Editing a nanobody against the FluMu Ner protein

The target is the DNA-binding protein Ner from the Mu-like prophage FluMu: MSVLEKPKKTAEQDWHRADILAELKKNGWSLRSLAKEGQVSYNTLKTVLDKSYPKMERLVANAIGVPPEVIWAGRFAERNKRPTLQHKY

The starting binder is a nanobody of 119 residues: DVQLVESGGGLVQAGGSLRLSCAASGFTVIDYNMYWGRQAPGKGREWVSGISAGVGRTYYADSVKGRFTISRDNAKNTLYLQMNNLKPEDTALYYCARRDIFDPENIYWGQGTQVTVSS

Predicted starting complex, target first:
């Protein structure tokens, strides 16, 4: 499989959990230290690696320094199919 | 008072280069995630590049990777975007933003500087 066409190691849309954890570590964070600073439990924060969780996605993405849709493009594509109506316009 | 003032935009030929500046006051740029974003006419905002608080790791949208370079000068409290090999599709209002590392909803935007790339 050629690596030049698209990344083979990731789902087309989302980063792999190992890549998320590595990039956090490169920015000086573990999930435990980030949970402490973000005032959430480790188990709560950890769920973002497995499940769609917008608040935890923002916390992790911000600790890395990118928008969350860079990390979880697939989750954001799914949300955009059913935009919230709470603000209506 | 937090203030972000972008400058360095202008009209440039395709293939040319520009360097944008974002002078920050009211806070220290190293303490925040700093971004460049852009908005082309008739389109929504697009994240372009970011530099992380403290450590200063840099990130780029795929559309600009290899052509744009984000940096900061902590002594001047200023964020930069070096834009090389500009293309007509890079035409947009470019703005910098500051985001708090622990409150993702706490974001502050500059007013922007216009970049126009002619073919």
């Amino acid at each position: 499989m050629s690596v030049l066409e698209k990344p083979k190691k990731t789902a087309e849309q989302d980063w792999h959990r190992a890549d998320i954890l590595a990039e956090l570590k490169k920015n000086g964070w573990s999930l435990r230290s980030l949970a402490k600073e973000g005032q959430v439990s480790y188990n709560t924060l950890k769920t973002v690696l497995d499940k769609s969780y917008p608040k935890m996605e923002r916390l992790v993405a911000n600790a890395i320094g990118v928008p969350p849709e860079v990390i979880w493009a697939g989750r954001f594509a799914e949300r955009n199919k059913r935009p919230t109506l709470q603000h209506k316009y | 008072d937090v203030q972000l003032v972008e400058s360095g935009g202008g009209l440039v030929q395709a293939g040319g280069s520009l360097r944008l500046s974002c002078a920050a006051s009211g806070f220290t740029v190293i303490d925040y995630n700093m971004y460049w974003g852009r908005q082309a006419p008739g389109k929504g905002r697009e994240w372009v590049s970011g530099i992380s608080a403290g450590v200063g790791r840099t990130y780029y949208a795929d559309s600009v990777k290899g052509r744009f370079t984000i940096s900061r000068d902590n002594a001047k409290n200023t964020l930069y975007l070096q834009m090389n090999n500009l293309k007509p599709e890079d035409t947009a209002l470019y703005y910098c933003a500051r985001r708090d590392i622990f409150d993702p909803e706490n974001i502050y935007w500059g007013q922007g500087t216009q970049v126009t790339v002619s073919s």

The site is largely helical. The binder's CDR2 loop faces target residues E23, K26 and N27, while its CDR1 and CDR3 loops meet at target N62. CDR3 also reaches target W29, E37 and R58, and the binder's framework residue W47 rests on target V66, P67 and V70. Numbering is sequential along each chain and follows no antibody scheme. All structures and binding effects here, however plausible, are computed and have not been measured.

The first mutant, R57D, is predicted to weaken affinity for the target greatly. Binder R57, in CDR2, forms a salt bridge with target E23 and lies against K26 and N27, despite sharing a positive charge with K26. With aspartate, the binder has no reliable placement. A short acidic side chain probably loses that packing and repels E23.

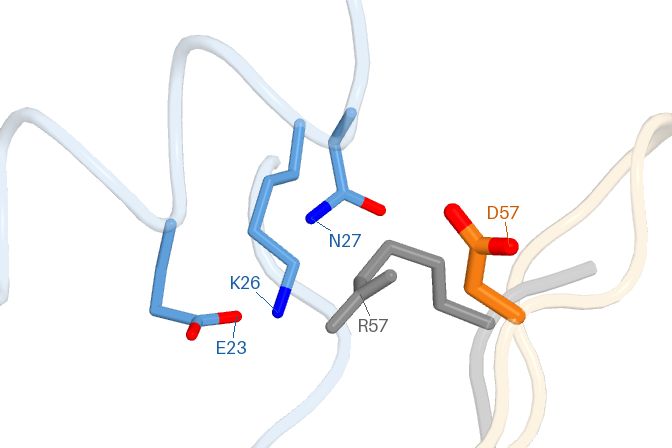
R57D beside target E23, K26 and N27, with the old side chain in gray, the new one in orange and target residues in blue. These views use one predicted model apiece and draw its polar contacts as dashes; only those that persist from model to model count as bonds in the text.

For mutant Y59F, predicted affinity is far lower than for the starting design. Binder Y59, also in CDR2, hydrogen bonds to target E23 and N27 and sits against E23, I64 and V66. Phenylalanine lacks only the hydroxyl, yet no convincing complex emerges, which suggests that the hydrogen bonds matter a great deal.

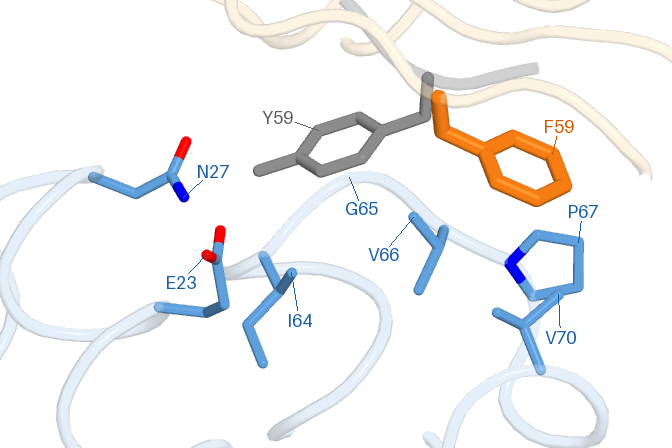
Y59F with target E23, N27, I64 and V66.

The binder with N33Q should bind about as tightly as the starting design. In CDR1, N33 hydrogen bonds to both the backbone and the side chain of target N62, whereas the longer glutamine keeps only the backbone bond. The binder shifts, and its R99 gains a hydrogen bond to N62 while its D100 loses one. Binder Y35 and V55 also slip off target G65 and N27. The rearrangement brings no net gain, and the edit is dropped.

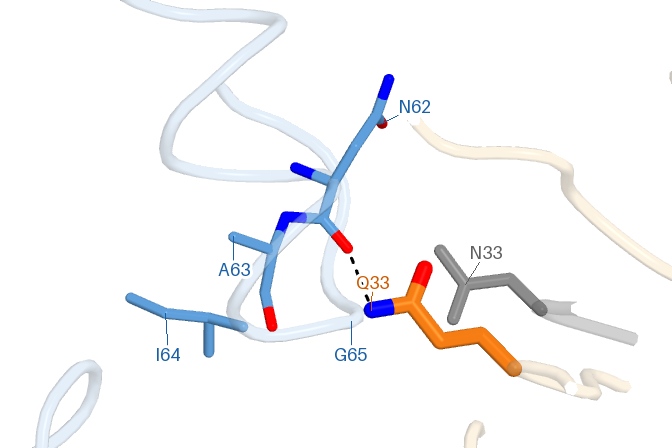
N33Q with target N62, A63, I64 and G65.

Owing to Y35H, the modelled complex strengthens. Binder Y35, in CDR1, leans on G65 in a target loop, while the smaller histidine only grazes it. The contacts do not explain the gain, though a smaller ring may be easier to accommodate. This mutant becomes the best design so far, and H35 is carried forward.

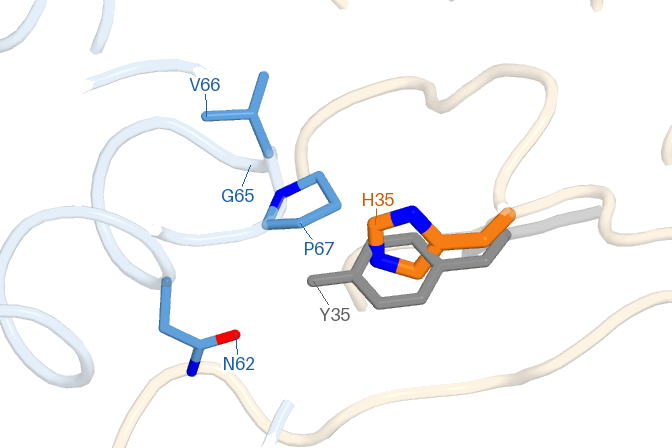
Y35H with target N62, G65, V66 and P67.

With I101A on the binder, predicted binding is about level with the best design so far. This CDR3 residue hydrogen bonds to target N62 through its backbone, which alanine can do too, and that may be why the edit is tolerated. The binder does move: its N33 settles against target G65, its R99 and P104 leave N62, and its E105 loses a salt bridge to target R58. I101 stays.

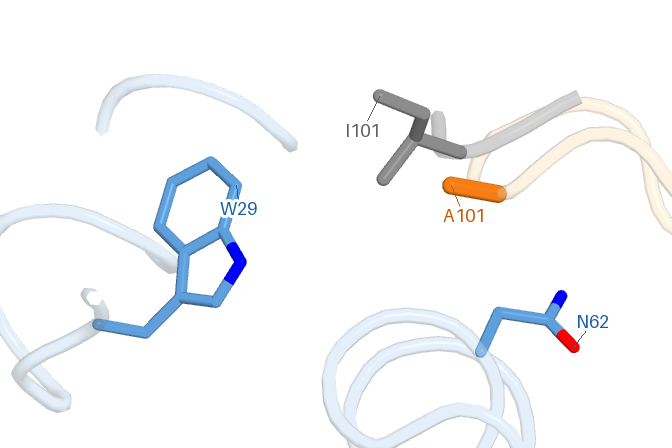
I101A with target W29 and N62.

Y59V is expected to weaken affinity sharply. Valine has neither the hydroxyl that bonds to target E23 and N27 nor the broad ring that covers I64 and V66, and the binder finds no well-defined position. A small hydrophobic group seems a poor substitute at a spot that is partly polar.

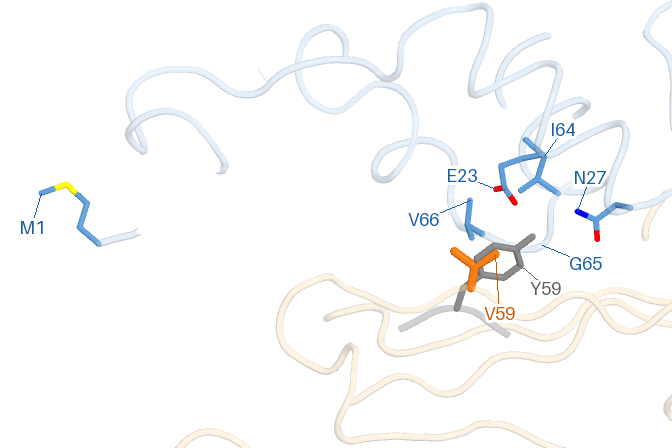
Y59V with target E23, N27, I64 and V66.

Mutant S52W has far lower computed affinity than the best design so far. Binder S52 is a small CDR2 residue that hydrogen bonds to target N27. With tryptophan, the arrangement of the complex becomes uncertain. The serine hydroxyl is gone, and the bulky indole probably crowds the closely fitting surfaces around it.

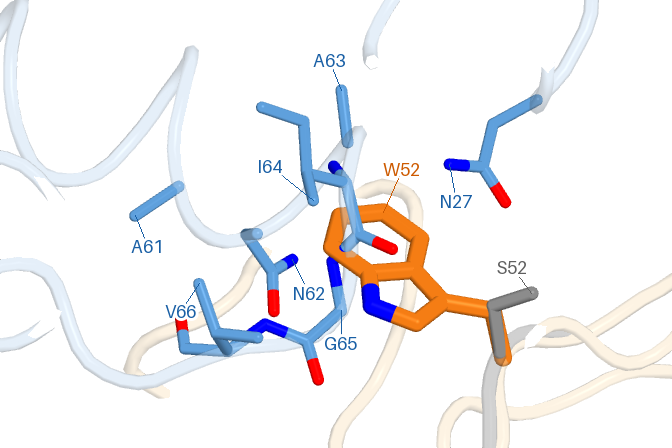
S52W, with the mutant laid onto the earlier design's pose, near target N27, I64 and G65.

The binder with S52G should bind less tightly than the best design so far. Glycine cannot crowd anything, yet this mutant also lacks a dependable placement. Losing the hydrogen bond to target N27 is a likely cause, perhaps along with a floppier loop. The penalty is milder than for tryptophan, consistent with a position that needs both a hydroxyl and a small size.

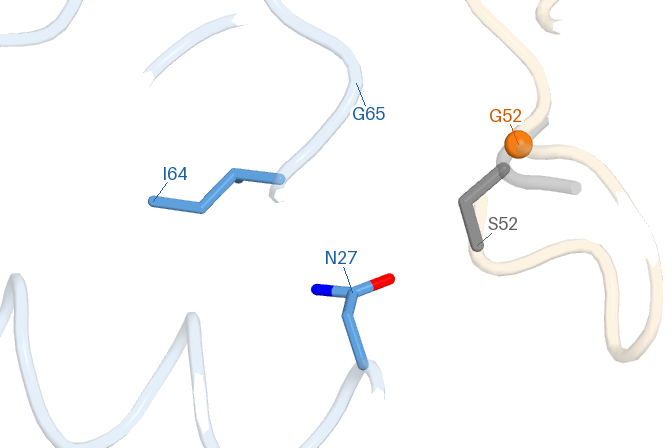
S52G with target N27, I64 and G65.

With R57T, the predicted complex weakens greatly. Threonine is neutral and short, so it cannot replace arginine's salt bridge to target E23 and is unlikely to reach across K26 and N27. No clear binding mode remains. Charge repulsion therefore seems to be only part of the earlier trouble with aspartate, since removing arginine is costly without it.

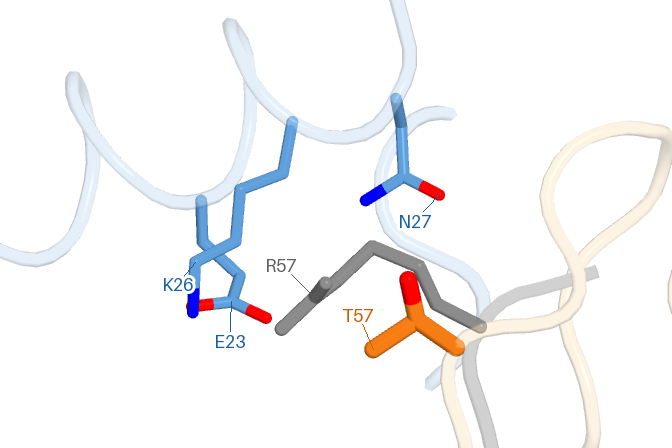
R57T with target E23, K26 and N27.

Putting R57Q on the binder takes predicted binding down from the best design so far. Glutamine still lies against target K26, but the salt bridge to E23 and the contact with N27 are lost. It fares less badly than threonine or aspartate, which suggests that length preserves part of arginine's contribution and that positive charge supplies more.

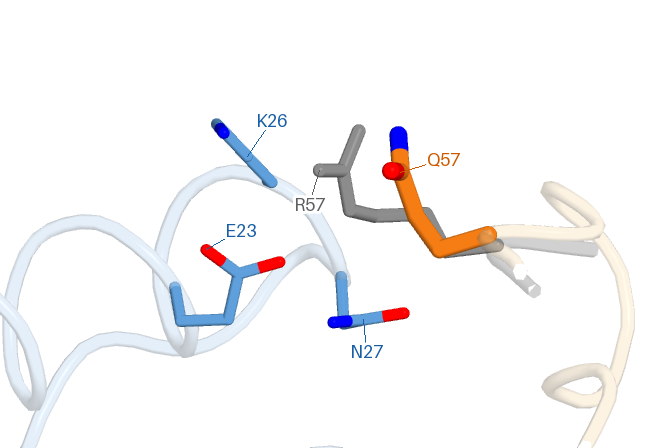
R57Q with target E23, K26 and N27.

N33W is predicted to cut affinity severely. The edit replaces the compact amide that hydrogen bonds to target N62 with a large aromatic group, and the binder can no longer be placed with confidence. Given that glutamine is tolerated in the starting design, the likely problems are the missing amide and the added bulk.

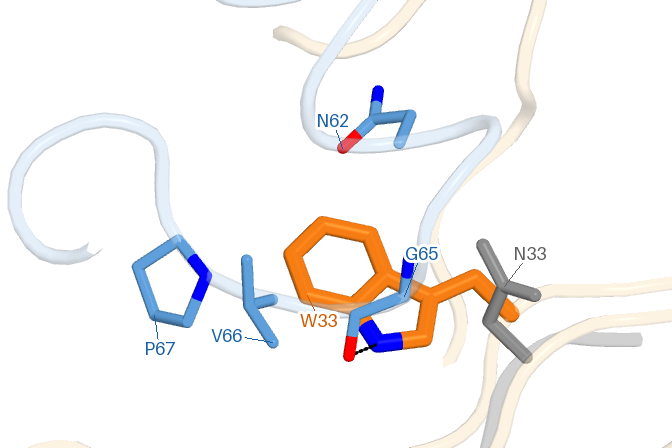
N33W with target N62, G65, V66 and P67.

For Y59F, this time in the design carrying H35, modelled affinity is far lower than for the best design so far. Again the hydroxyl that bonds to target E23 and N27 is removed, and again no settled complex appears. The change in CDR1 does not seem to ease the dependence on this tyrosine.

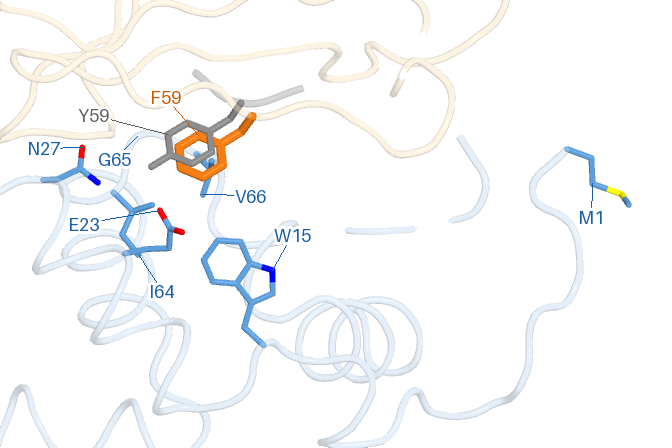
Y59F in the H35 design, with target E23, N27, I64 and V66.

The binder with R99S should hold the target about as well as the best design so far. R99, in CDR3, rests against target N62, whereas serine makes no lasting contact. As the binder shifts, its N33 gains contact with target G65 but loses its bond to the N62 side chain, and its R57 and P104 come away from target N27 and N62, respectively. This arginine appears much less important than R57, but the edit offers no advantage and is not kept.

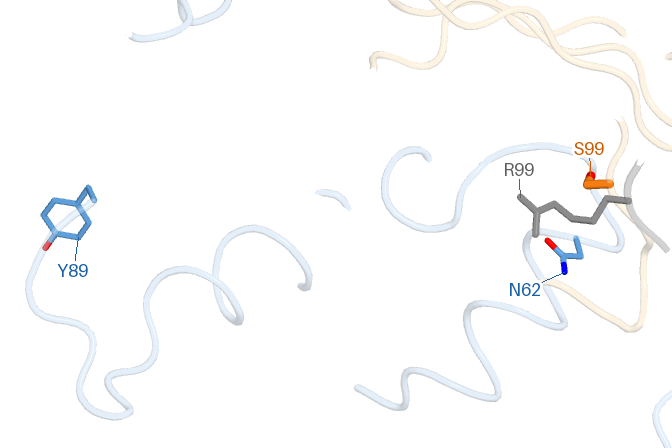
R99S with target N62 and Y89.

Owing to D100A, the computed complex becomes much stronger. Binder residue 100, in CDR3, hydrogen bonds to target N62 through its backbone both before and after the edit, so the contacts do not account for the result. One possibility is that aspartate pays a price for holding a charge near the interface with no partner on the target. Another is that alanine better suits the bound shape of the loop. A100 joins H35 in the best design so far.

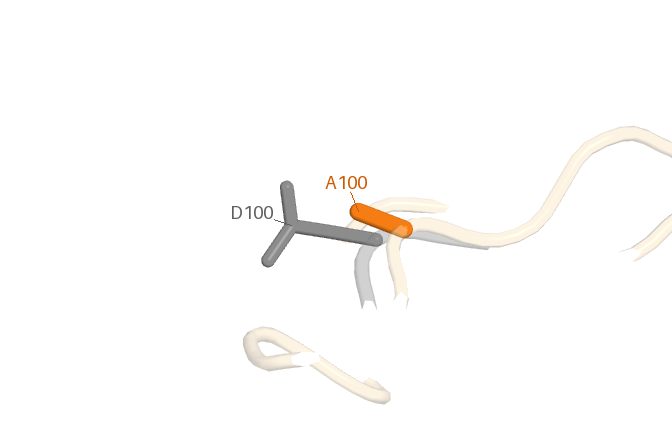
D100A, with no target residue close enough to be drawn.

With Y59R on the binder, expected binding falls far below the best design so far. Arginine could in principle pair with target E23, but the mutant has no trustworthy bound arrangement. A flexible charged chain apparently cannot reproduce tyrosine's way of bonding to E23 and N27 while covering the hydrophobic I64 and V66.

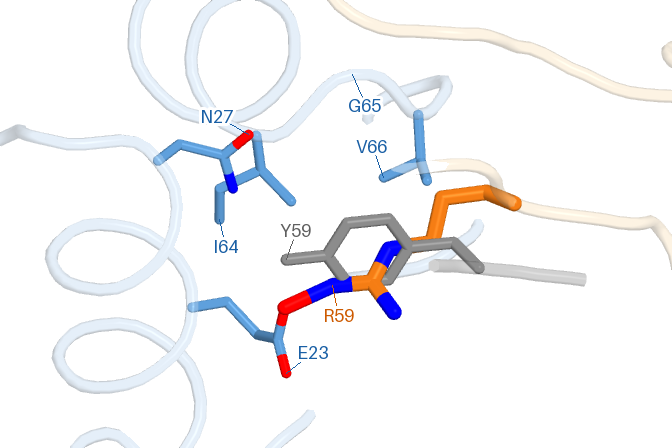
Y59R with target E23, N27, I64 and V66.

N33E greatly weakens predicted affinity. The binder's asparagine hydrogen bonds to target N62, and with glutamate the complex is poorly defined. Glutamate is about the size of the tolerated glutamine, but it is charged and its side chain normally cannot donate a hydrogen bond. Although the two are tried in different backgrounds, the comparison points to the neutral amide as the useful feature.

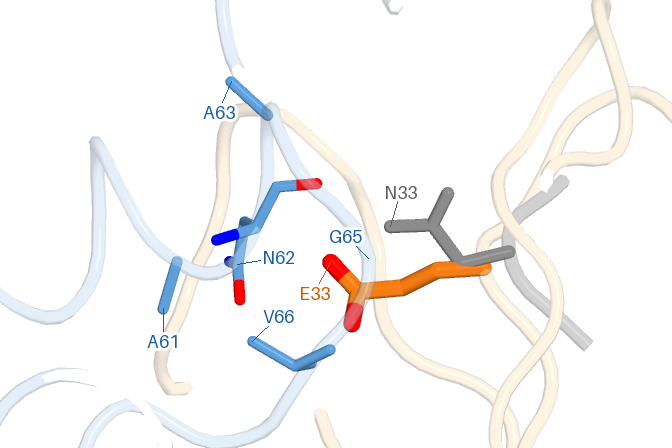
N33E with target A61, N62, A63 and G65.

Mutant V55D shows far lower modelled affinity than the best design so far. Binder V55, in CDR2, nestles against target N27. Aspartate gives up that contact and only brushes K26, forming no salt bridge despite the opposite charge. It probably trades useful packing for a carboxylate that is costly to pull out of water.

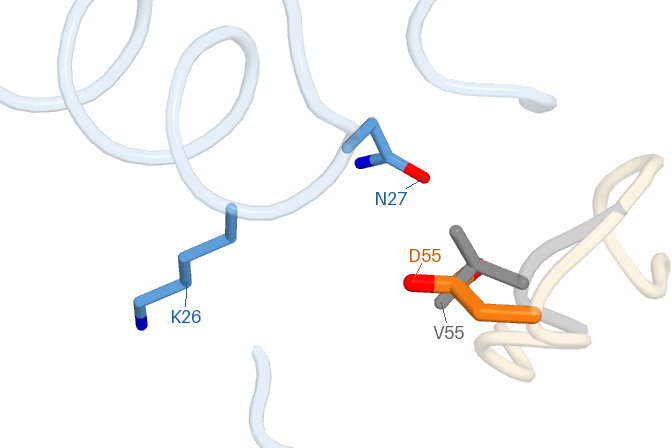
V55D, with the old binder laid onto the new pose, beside target K26 and N27.

The binder with R57D, now alongside H35 and A100, should bind far less tightly than the best design so far. As before, removing the arginine that pairs with target E23 and lies along K26 and N27 leaves no reliable placement. The gains in the other loops do not appear to compensate.

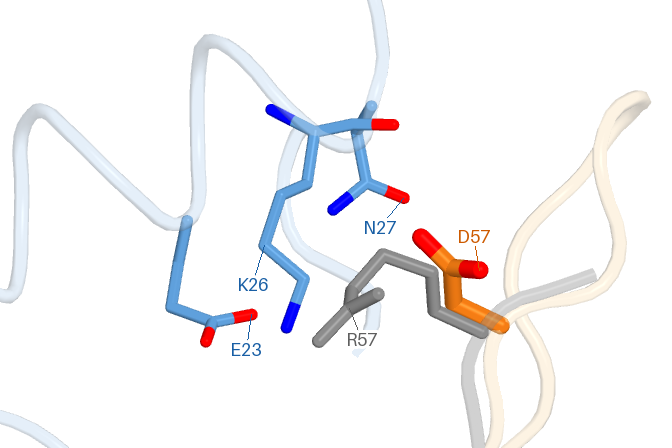
R57D in the H35 and A100 design, with target E23, K26 and N27.

As a result of P104L, the predicted complex strengthens. Binder P104, in CDR3, touches target R58 and N62. Leucine instead spreads along the target helix over K55, R58 and L59, and its backbone hydrogen bonds to R58. Nearby, binder I101 gains packing against target N62 and binder F102 against L34 and G38, although binder N33 loses its bond to the N62 side chain. A longer hydrophobic side chain and a backbone freed from the proline ring may together let CDR3 sit more snugly. The edit is kept.

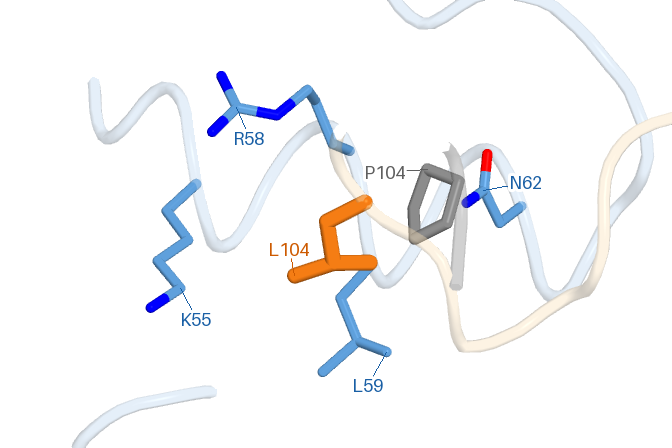
P104L with target K55, R58, L59 and N62.

The best design overall carries Y35H, D100A and P104L and is predicted to bind far better than the start, with a confidently modelled interface. Its sequence is: DVQLVESGGGLVQAGGSLRLSCAASGFTVIDYNMHWGRQAPGKGREWVSGISAGVGRTYYADSVKGRFTISRDNAKNTLYLQMNNLKPEDTALYYCARRAIFDLENIYWGQGTQVTVSS

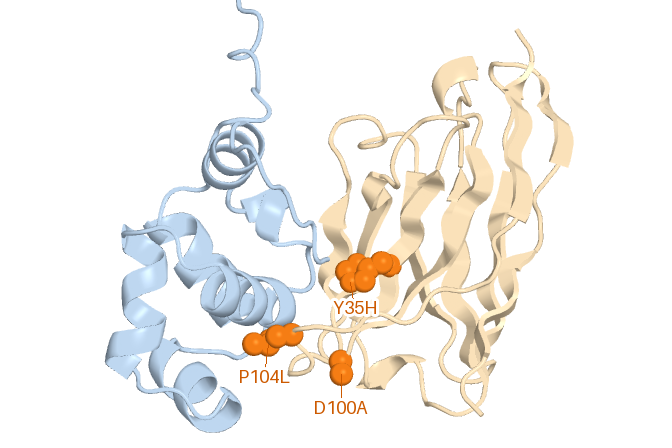
The whole final complex, with the target in pale blue, the binder in pale orange and the side chains that differ from the start as orange spheres.

The predictions favor a binder that meets target E23 and N27 with very specific CDR2 chemistry. Position 59 needs tyrosine, hydroxyl included, and position 57 does best with a long, positive arginine. Position 52 suits a small hydrogen-bonding serine, and position 55 prefers nonpolar valine to aspartate. At target N62, they favor a neutral amide at binder position 33, supported by backbone hydrogen bonds from CDR3, where the side chains at 99 and 101 are more forgiving.

They also favor histidine over tyrosine at binder position 35, alanine over aspartate at 100, and leucine at 104 to cover the target helix. In the final model, binder W47 lies on target V66, P67 and V70, binder F102 sits among W29, L34 and L59, and binder E105 pairs with R58 and K88, though no edit tests these positions. The changes to avoid in the binder are acidic side chains at 33, 55 and 57, tryptophan at 33 or 52, and any that remove the hydroxyls at 52 and 59 or the arginine at 57.